The residue to watch at this site is a histidine near the end of the target's last helix. It is a ring that can be packed against, it can hydrogen-bond, and it can carry a positive charge, so a binder can engage it in more than one way. The target was a HEPN domain-containing protein from Curtobacterium, possibly a single domain of the full protein, and the binder was a nanobody of 120 residues. Every structure and every change in binding described here was computed by a model; none was observed in an experiment.

The target's sequence was: MYVESTSHADWKAAGANAVLGGIAASDAICGALLGHHHLGEDHAAARRLLDQACAPDTRPGQHFKRLTDEKTHFQYSSSRVTQEKTRTLVTALERLVSTLHDRI

The nanobody we started from, our first reference, was: QVQLQESGGGLVQPGGSLRLSCTASESMSNVLLVGWYRQISGKERELVARIPMLSGRTDYSDSVKGRFTITRDNTKNTVYLQMNSLKRGDTAVYYCNALELIGSPASKIWGQGTQVTVSS

The predicted pose of the binder on its target:
Amino acid sequence: MYVESTSHADWKAAGANAVLGGIAASDAICGALLGHHHLGEDHAAARRLLDQACAPDTRPGQHFKRLTDEKTHFQYSSSRVTQEKTRTLVTALERLVSTLHDRI
Amino acid sequence: QVQLQESGGGLVQPGGSLRLSCTASESMSNVLLVGWYRQISGKERELVARIPMLSGRTDYSDSVKGRFTITRDNTKNTVYLQMNSLKRGDTAVYYCNALELIGSPASKIWGQGTQVTVSS
Repeated sequence: MYVESTSHADWKAAGANAVLGGIAASDAICGALLGHHHLGEDHAAARRLLDQACAPDTRPGQHFKRLTDEKTHFQYSSSRVTQEKTRTLVTALERLVSTLHDRI
Repeated sequence: QVQLQESGGGLVQPGGSLRLSCTASESMSNVLLVGWYRQISGKERELVARIPMLSGRTDYSDSVKGRFTITRDNTKNTVYLQMNSLKRGDTAVYYCNALELIGSPASKIWGQGTQVTVSS
């Protein structure tokens, strides 16, 4: 798996995919539970909608925040990332995916 | 949207082994999670094993841990469940499930199920 590689490029790809997957998972949770999802680039607004959808459980919103806080850093080609940070993002994605599966 | 086909079920004696296959109709590139579930007669469908497609960090229910192994072969669009040391309590219909994101909304896709019967 890319996250367990020793390659920086693999870590960057795994993290970037985790962020994109997490945004898609959040949109799907909101669509299933509220009938709509946040449009646009405002991740704080998207998190608030996810928190609303999953209330009173705020853990999915926390996982979403971990992912979106790192979007720019993992996206730009000149940035450096660590394996540890990449693992954190993949784990956050897995928590969101589990929530999506359970709720739809 | 992918479609799932299970195979490999059958009749086996206690202590025996079976390997279930779940083959997707097309690439699983948009699939985030694949799992095996089972329905024991008279009970609700329950999780057996799952594999998140990005990490590969498999997860198992306590009742099968150490006996069952979920694996994947991306070149064949197939996920396997190797079932060893089978017990009569493992008798159930086994279902494959995929969580697919093709834009929004996501969908859960189920196979038709395959019967596993552990009997003397």

Residues are counted straight along each chain, so the nanobody numbers are not those of an antibody numbering scheme. The histidine is His101 of the target. On the same helix sat target Val90, Leu93, Glu94, Val97, Ser98 and Leu100. Beside them ran a helix with small residues, Ala14, Ala18, Gly21, Ala24, Ala25 and Ala28, along with Asn17 and Asp27. The surface was therefore mostly greasy and shallow, with an acidic spot at Glu94 and the histidine at one end.

In the starting model, binder Leu33, Tyr37, Asn97, Leu99 and Lys108 all met His101. Binder Pro52, Ser55 and Arg57, in the second loop, gathered around Glu94.

The first candidate carried two mutations, leucine 54 to proline and serine 107 to methionine. In the reference, Leu54 in the second loop packed against target Asn17, while Ser107 in the third loop only grazed Ile104. What this pair does, basically, is reduce binding, according to the prediction. The reference stayed as it was. The model could not place the variant with confidence, so we had no new contacts to read. Proline is a smaller, stiffer side chain than leucine and may have filled the space near Asn17 poorly, but the two changes came together and neither can be blamed alone.

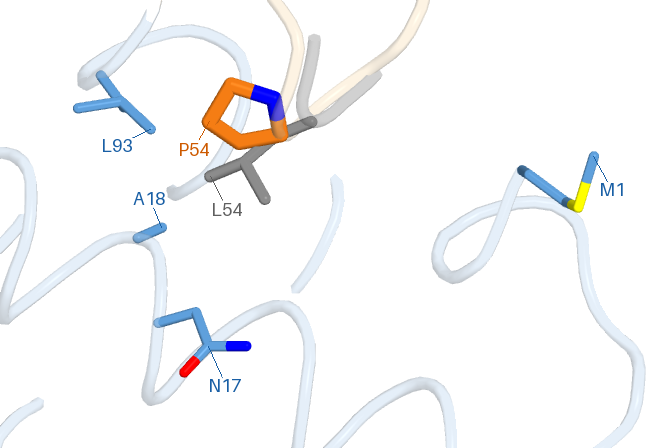
Close-up of leucine 54 to proline, with the old side chain in gray, the new one in orange and target residues Met1, Asn17, Ala18 and Leu93 in blue. The close-ups each come from a single predicted structure, whose polar contacts are dashed; the text counts only contacts that most of the models share.

Next came serine 55 to aspartate, also in the second loop. Ser55 hydrogen-bonded to target Glu94. Following serine 55 to aspartate, the complex with the target was predicted to be less stable, and the reference was kept. Again there was no trustworthy pose. The likely reason is charge: aspartate is negative, and so is the glutamate that the serine had been bonding to.

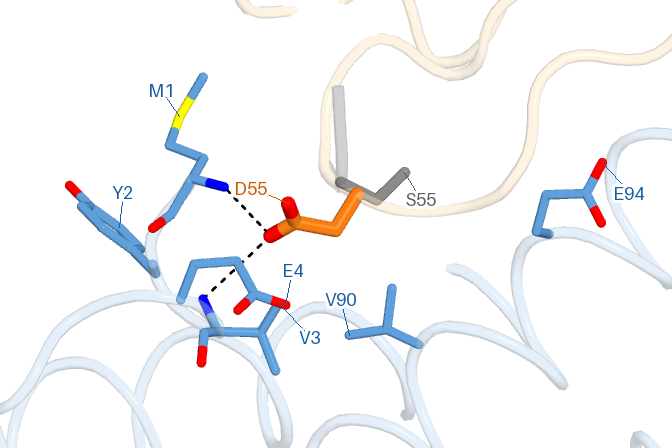
Close-up of serine 55 to aspartate, with target residues including Glu4, Val90 and Glu94.

The third candidate was alanine 106 to tyrosine, in the third loop, where the small alanine packed against target Leu100. Relative to the reference, alanine 106 to tyrosine probably binds worse, by the model's estimate, so Ala106 remained. The new ring could not be positioned reliably. One plausible cause is that tyrosine brings a polar hydroxyl to a greasy neighborhood.

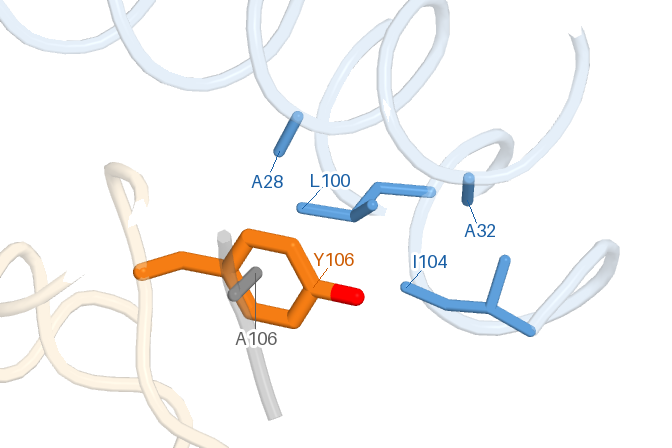
Close-up of alanine 106 to tyrosine, with target residues Ala28, Ala32, Leu100 and Ile104.

Then glycine 56 to arginine. Gly56 sits in the second loop and made only a slight touch on target Met1. The glycine 56 to arginine variant is thought, on the computed ranking, to leave this binder less able to bind the target. The reference did not change. No dependable pose came back. Arginine is long and glycine has no side chain at all, so the simplest guess is a lack of room, even with the acidic Glu4 of the target in the area.

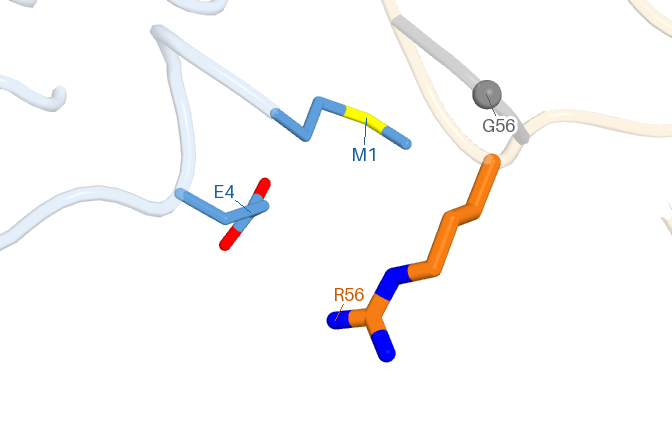
Close-up of glycine 56 to arginine, with target residues Met1 and Glu4.

At position 97, in the third loop, the mutation was asparagine to leucine. Asn97 hydrogen-bonded to His101. In shorthand, mutant: asparagine 97 to leucine; predicted classification: affinity-reducing. We went on with Asn97. The model was unsure where the variant sat, but leucine's side chain cannot hydrogen-bond, so losing that link to the histidine is the probable explanation.

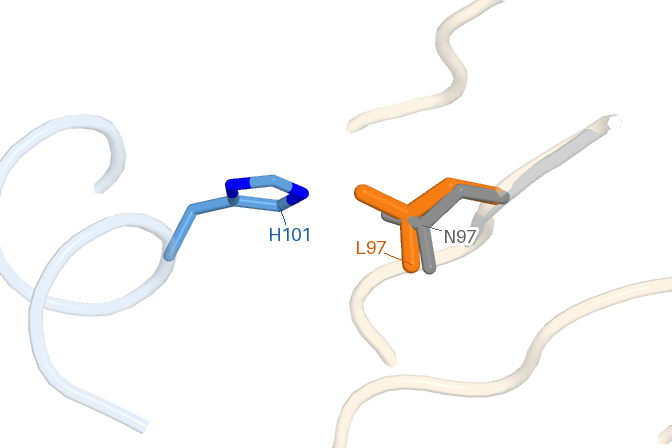
Close-up of asparagine 97 to leucine, the variant laid onto the earlier design's pose, with target residue His101.

The following candidate was arginine 57 to phenylalanine. In the second loop, Arg57 formed salt bridges with target Glu4 and Glu94 and a hydrogen bond to Thr91, though it also lay close to Arg87, which has the same charge. The binder with arginine 57 to phenylalanine roughly matches the reference in the prediction, and the reference was retained. Phe57 only brushed Thr91 and Glu94. Elsewhere, binder Arg50 picked up packing on Ser98, a hydrogen bond to His101 and a salt bridge with Asp102, while binder Arg72 lost its packing on Met1. The new Arg50 contacts may have made up for the lost salt bridges.

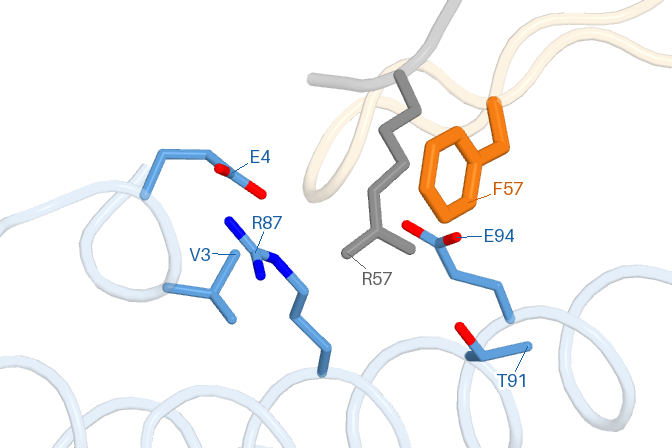
Close-up of arginine 57 to phenylalanine, with target residues Glu4, Arg87, Thr91 and Glu94.

Position 57 came up again, this time as arginine 57 to tryptophan together with lysine 108 to valine. Arg57 had the contacts just described. Lys108, in the third loop, packed on His101 and Ile104 and hydrogen-bonded to the backbone of both. What this double mutation does, basically, is reduce binding, as the model sees it, and neither change was carried forward. The pose was too uncertain to interpret. Valine cannot make the lysine's hydrogen bonds, which may well have mattered, but the tryptophan was there too and the two effects cannot be separated.

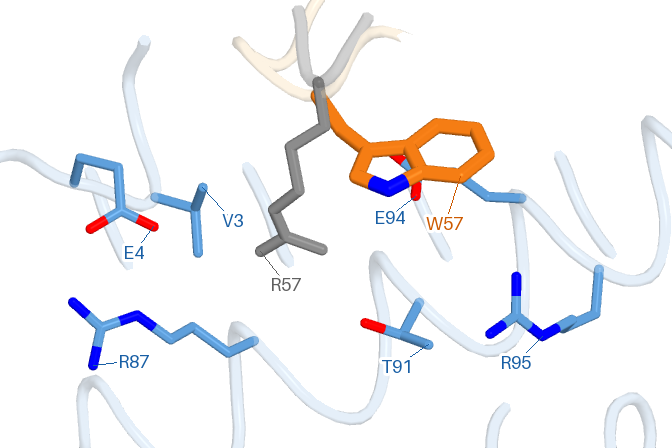
Close-up of arginine 57 to tryptophan, the variant laid onto the earlier design's pose, with target residues including Glu4, Arg87, Thr91 and Glu94.

In the first loop, the mutation was leucine 33 to lysine. Leu33 packed on target Val97 and His101. Following leucine 33 to lysine, the complex with the target was computed to be less stable, and Leu33 stayed. There was no confident new geometry to describe. A charged lysine beside a valine, and near a histidine that can itself be positive, is a poor exchange for a greasy leucine, and that is our inference.

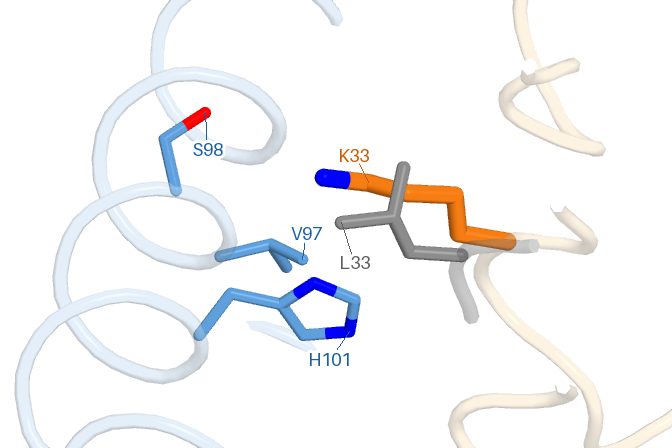
Close-up of leucine 33 to lysine, with target residues Val97, Ser98 and His101.

Back at position 106, the mutation was alanine to phenylalanine; the alanine, remember, packed on Leu100. Relative to the reference, alanine 106 to phenylalanine probably binds about the same, by prediction, so it was not adopted. Phe106 packed on Ala24, Ala25 and Leu100, and Arg50 gained a hydrogen bond to His101 and a salt bridge with Asp102. Against that, Arg57 lost its salt bridge with Glu94, Arg72 lost Met1, and Leu101 lost Ala24. Gains and losses may simply have balanced. Set beside the tyrosine, this suggests that an aromatic ring's bulk was not the whole difficulty here.

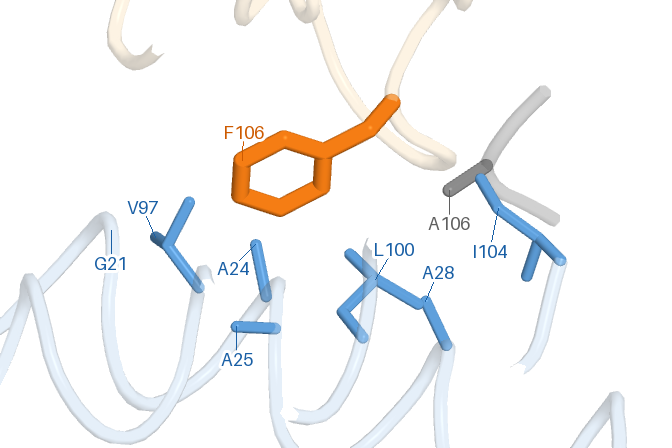
Close-up of alanine 106 to phenylalanine, with target residues including Ala24, Ala25 and Leu100.

Next, glycine 56 to phenylalanine, at the spot that just touched Met1. The glycine 56 to phenylalanine variant is thought to leave this binder less able to bind the target, again a modelled result, and glycine was kept. The variant had no reliable pose. Phenylalanine is uncharged, unlike the arginine tried before, so size looks like the more likely common problem.

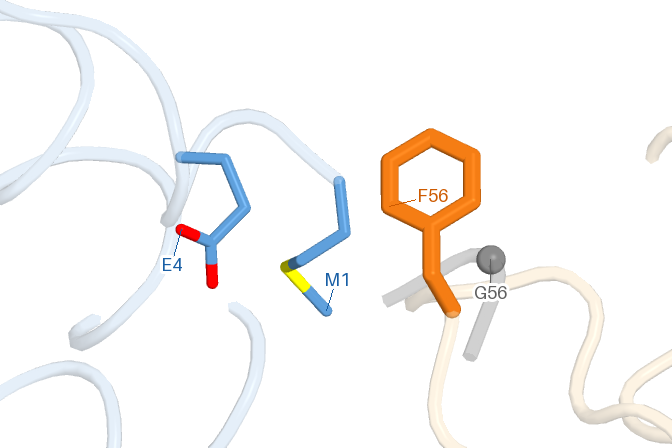
Close-up of glycine 56 to phenylalanine, with target residues Met1 and Glu4.

In the third loop we then had leucine 99 to tyrosine. Leu99 packed on both Leu100 and His101 of the target. Mutant: leucine 99 to tyrosine; expected classification: affinity-reducing. Leu99 stayed in the reference. Nothing firm could be said about where the tyrosine went. It is bulkier and more polar than leucine, and either property could have disturbed the packing.

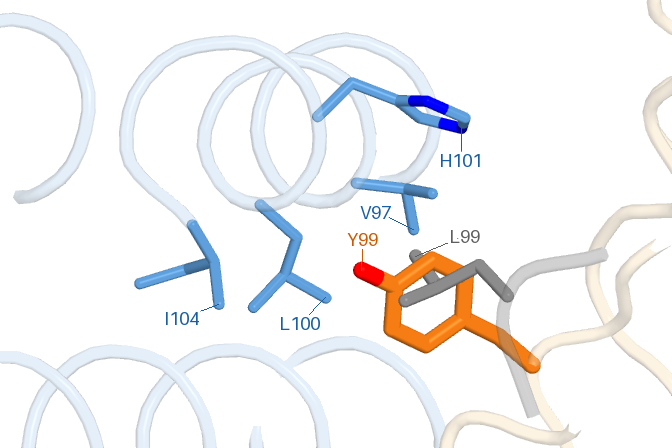
Close-up of leucine 99 to tyrosine, with target residues Val97, Leu100, His101 and Ile104.

Another pair followed: leucine 54 to tryptophan and serine 55 to methionine. Leu54 packed on Asn17 and Ser55 hydrogen-bonded to Glu94. The binder with both mutations underperforms the reference, the model predicts, and both were dropped. No clear pose emerged. Methionine's side chain cannot replace the serine's hydrogen bond, which is a reasonable suspicion, though the large tryptophan arrived at the same time.

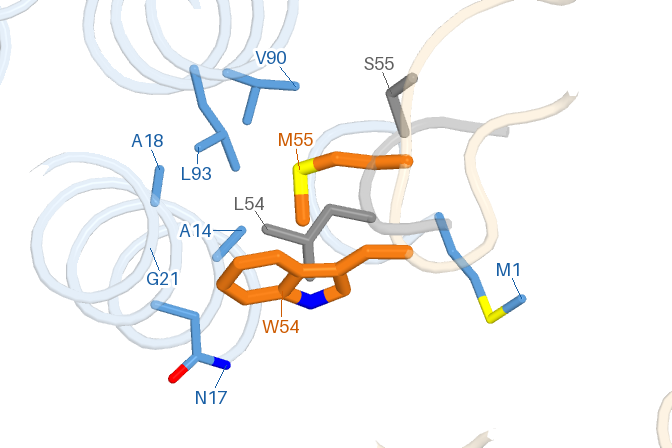
Close-up of leucine 54 to tryptophan and serine 55 to methionine, with target residues including Ala14, Asn17, Ala18 and Leu93.

Glycine 56 was then changed to methionine. The glycine's only contact was still that faint one with Met1. What glycine 56 to methionine does, basically, is reduce binding, in the model's judgment, so the reference held. The pose was not resolved here either. Arginine, phenylalanine and methionine differ in charge and shape but are all far larger than glycine, so crowding remains the reading that fits all three.

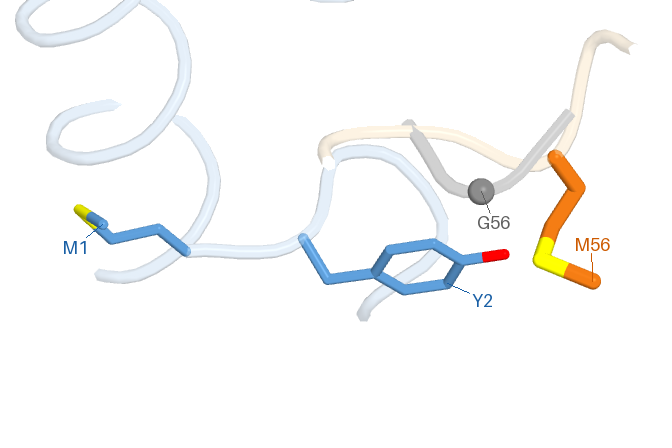
Close-up of glycine 56 to methionine, with target residues Met1 and Tyr2.

Serine 104 to lysine was the next candidate. Ser104, in the third loop, lightly touched target Asp27, Ala28 and His37. Following serine 104 to lysine, the complex with the target was predicted to be about equally stable, and the serine was retained. The lysine held no lasting contact. Binder Leu32 gained packing on Leu93, and Leu33 lost His101. Since the serine had little hold on the target to begin with, little was probably at stake.

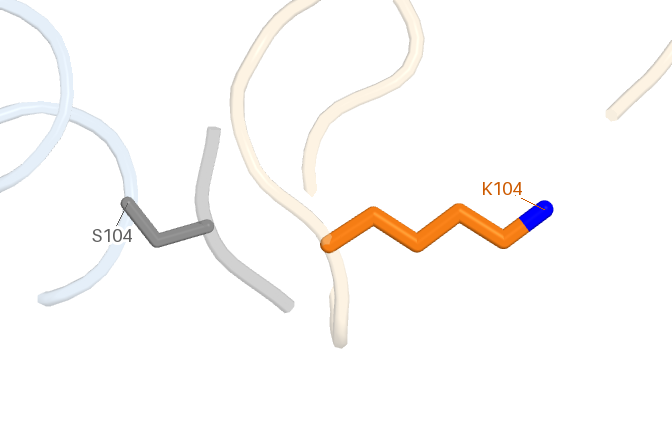
Close-up of serine 104 to lysine, the old binder laid onto the new pose, with no target residue near enough to be drawn.

In the first loop, the mutation was leucine 32 to glutamine. Leu32 packed on Val97. Relative to the reference, leucine 32 to glutamine probably binds much better, a large predicted gain, and it became the new reference. Gln32 still packed on Val97. Leu54 gained Ala14 and Leu101 gained Leu100, while Leu33 lost His101. Those modest shifts do not account for so large an effect, and we should leave it at that.

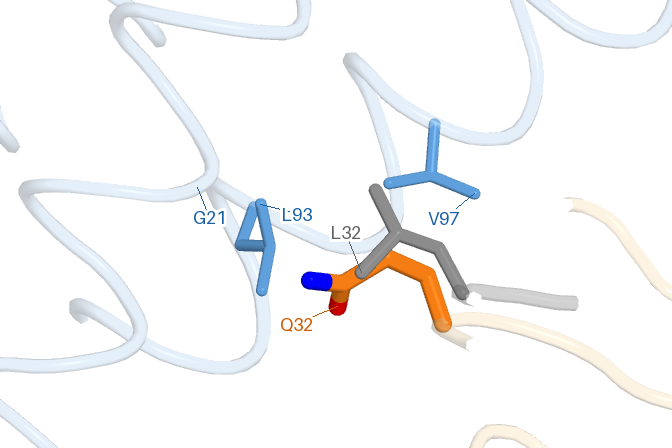
Close-up of leucine 32 to glutamine, with target residues Gly21, Leu93 and Val97.

With Gln32 in place, the next candidate combined proline 52 to phenylalanine and arginine 57 to serine. Pro52 packed on Glu94; Arg57 had salt bridges with Glu4 and Glu94 and a hydrogen bond to Thr91. This double variant is thought to leave the binder better able to bind the target, a plain gain by prediction, and both mutations were carried forward. Phe52 packed on Glu94 and also Val97, and Ser57 hydrogen-bonded to Glu94. Leu33 regained His101, Arg50 hydrogen-bonded to Ser98, and Leu54 lost Ala14. The larger greasy surface of Phe52 may have helped, but this pair alone does not say which change mattered.

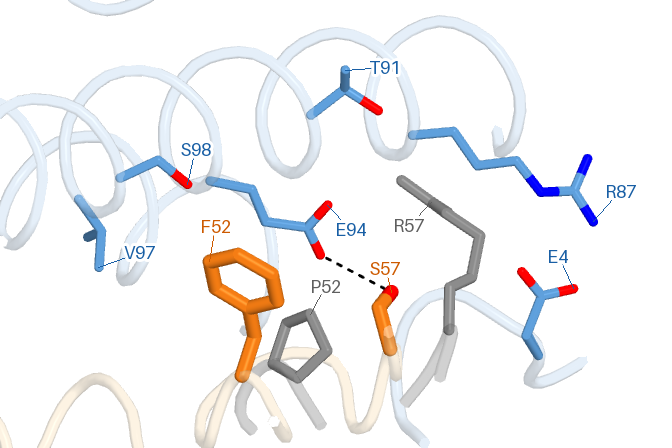
Close-up of proline 52 to phenylalanine and arginine 57 to serine, with target residues including Glu4, Thr91, Glu94 and Val97.

Position 52 was then tested by itself, phenylalanine 52 to leucine. Phe52 packed on Glu94 and Val97. Mutant: phenylalanine 52 to leucine; predicted classification: strongly affinity-reducing. Phe52 stayed. Leu52 was modelled against the same two residues, so the list of contacts does not explain the drop. What leucine lacks is the aromatic ring, and that is the likeliest difference.

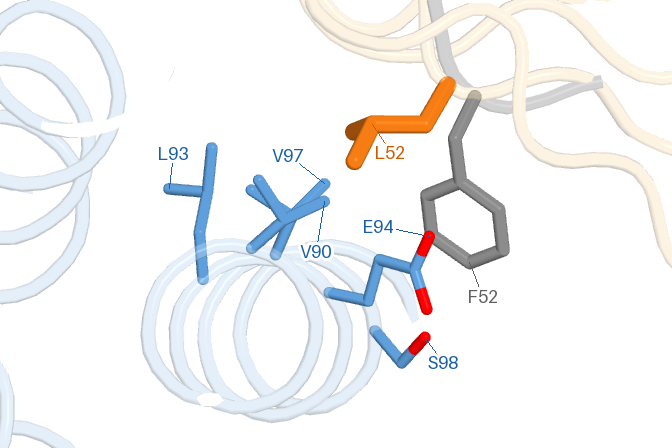
Close-up of phenylalanine 52 to leucine, with target residues Val90, Leu93, Glu94, Val97 and Ser98.

Two third-loop mutations came next, serine 104 to asparagine and serine 107 to glycine. In this reference Ser104 packed on Asp27, and Ser107 barely reached Ile104. The binder with both underperforms the reference, by the computed ranking, and both serines stayed. Asn104 had no lasting contact, Gly107 still grazed Ile104, and Ala106 lost Leu100. Those two lost contacts probably contributed, though we cannot assign them to one mutation.

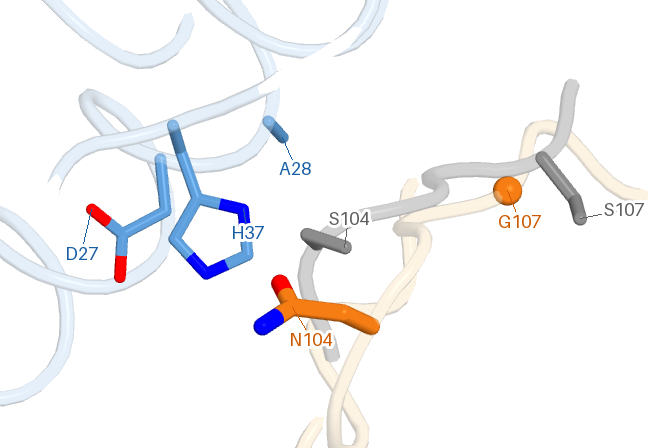
Close-up of serine 104 to asparagine and serine 107 to glycine, with target residues Asp27, Ala28 and His37.

The candidate after that was proline 105 to arginine. Pro105, in the third loop, had no steady contact with the target. What proline 105 to arginine does, basically, is boost binding, or so the model predicts, and it was added to the reference. Arg105 had no steady contact either, so the contacts offer no explanation for the gain.

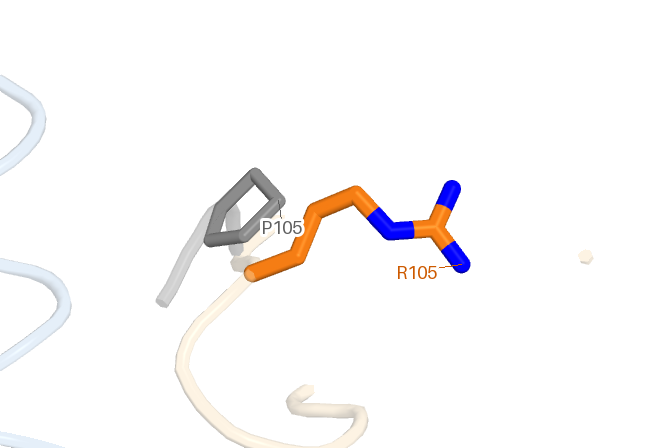
Close-up of proline 105 to arginine, with no target residue near enough to be drawn.

That was the best design overall, predicted to bind far better than the starting nanobody. It carried Gln32, Phe52, Ser57 and Arg105, and its sequence was: QVQLQESGGGLVQPGGSLRLSCTASESMSNVQLVGWYRQISGKERELVARIFMLSGSTDYSDSVKGRFTITRDNTKNTVYLQMNSLKRGDTAVYYCNALELIGSRASKIWGQGTQVTVSS

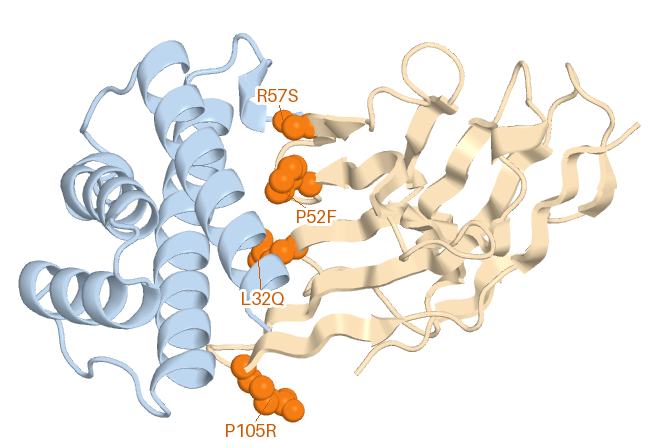
The whole final complex, target in pale blue and binder in pale orange, with the side chains that differ from the start shown as orange spheres.

So what does this target want from a binder? At His101, the predictions favor a mixed grip: a hydrogen-bonding side chain at 97, where asparagine did better than leucine, and greasy leucines at 33 and 99, where lysine and tyrosine respectively did worse. Tyr37 and Lys108 also bond there in the final model. Lysine 108 looks worth keeping, but its only replacement came alongside another change.

Around Glu94 and Val97, they favor an aromatic phenylalanine at 52, clearly over leucine, and a small, neutral hydrogen-bonder at 55, with aspartate to be avoided. Position 57 is more forgiving: phenylalanine was about as good as arginine, and serine was part of an improved pair. Gln32 is strongly favored over leucine, for reasons the contacts do not show.

Against the small residues of the neighboring helix, Leu54 and Leu101 supply the packing in the final model, though the evidence for keeping Leu54 comes only from paired mutations. Ala106 can apparently become phenylalanine at little cost, but not tyrosine. Keep glycine at 56, since every larger side chain tried there was predicted to hurt. Arginine at 105 is favored without touching the target, a useful reminder that a contact list does not tell the whole story.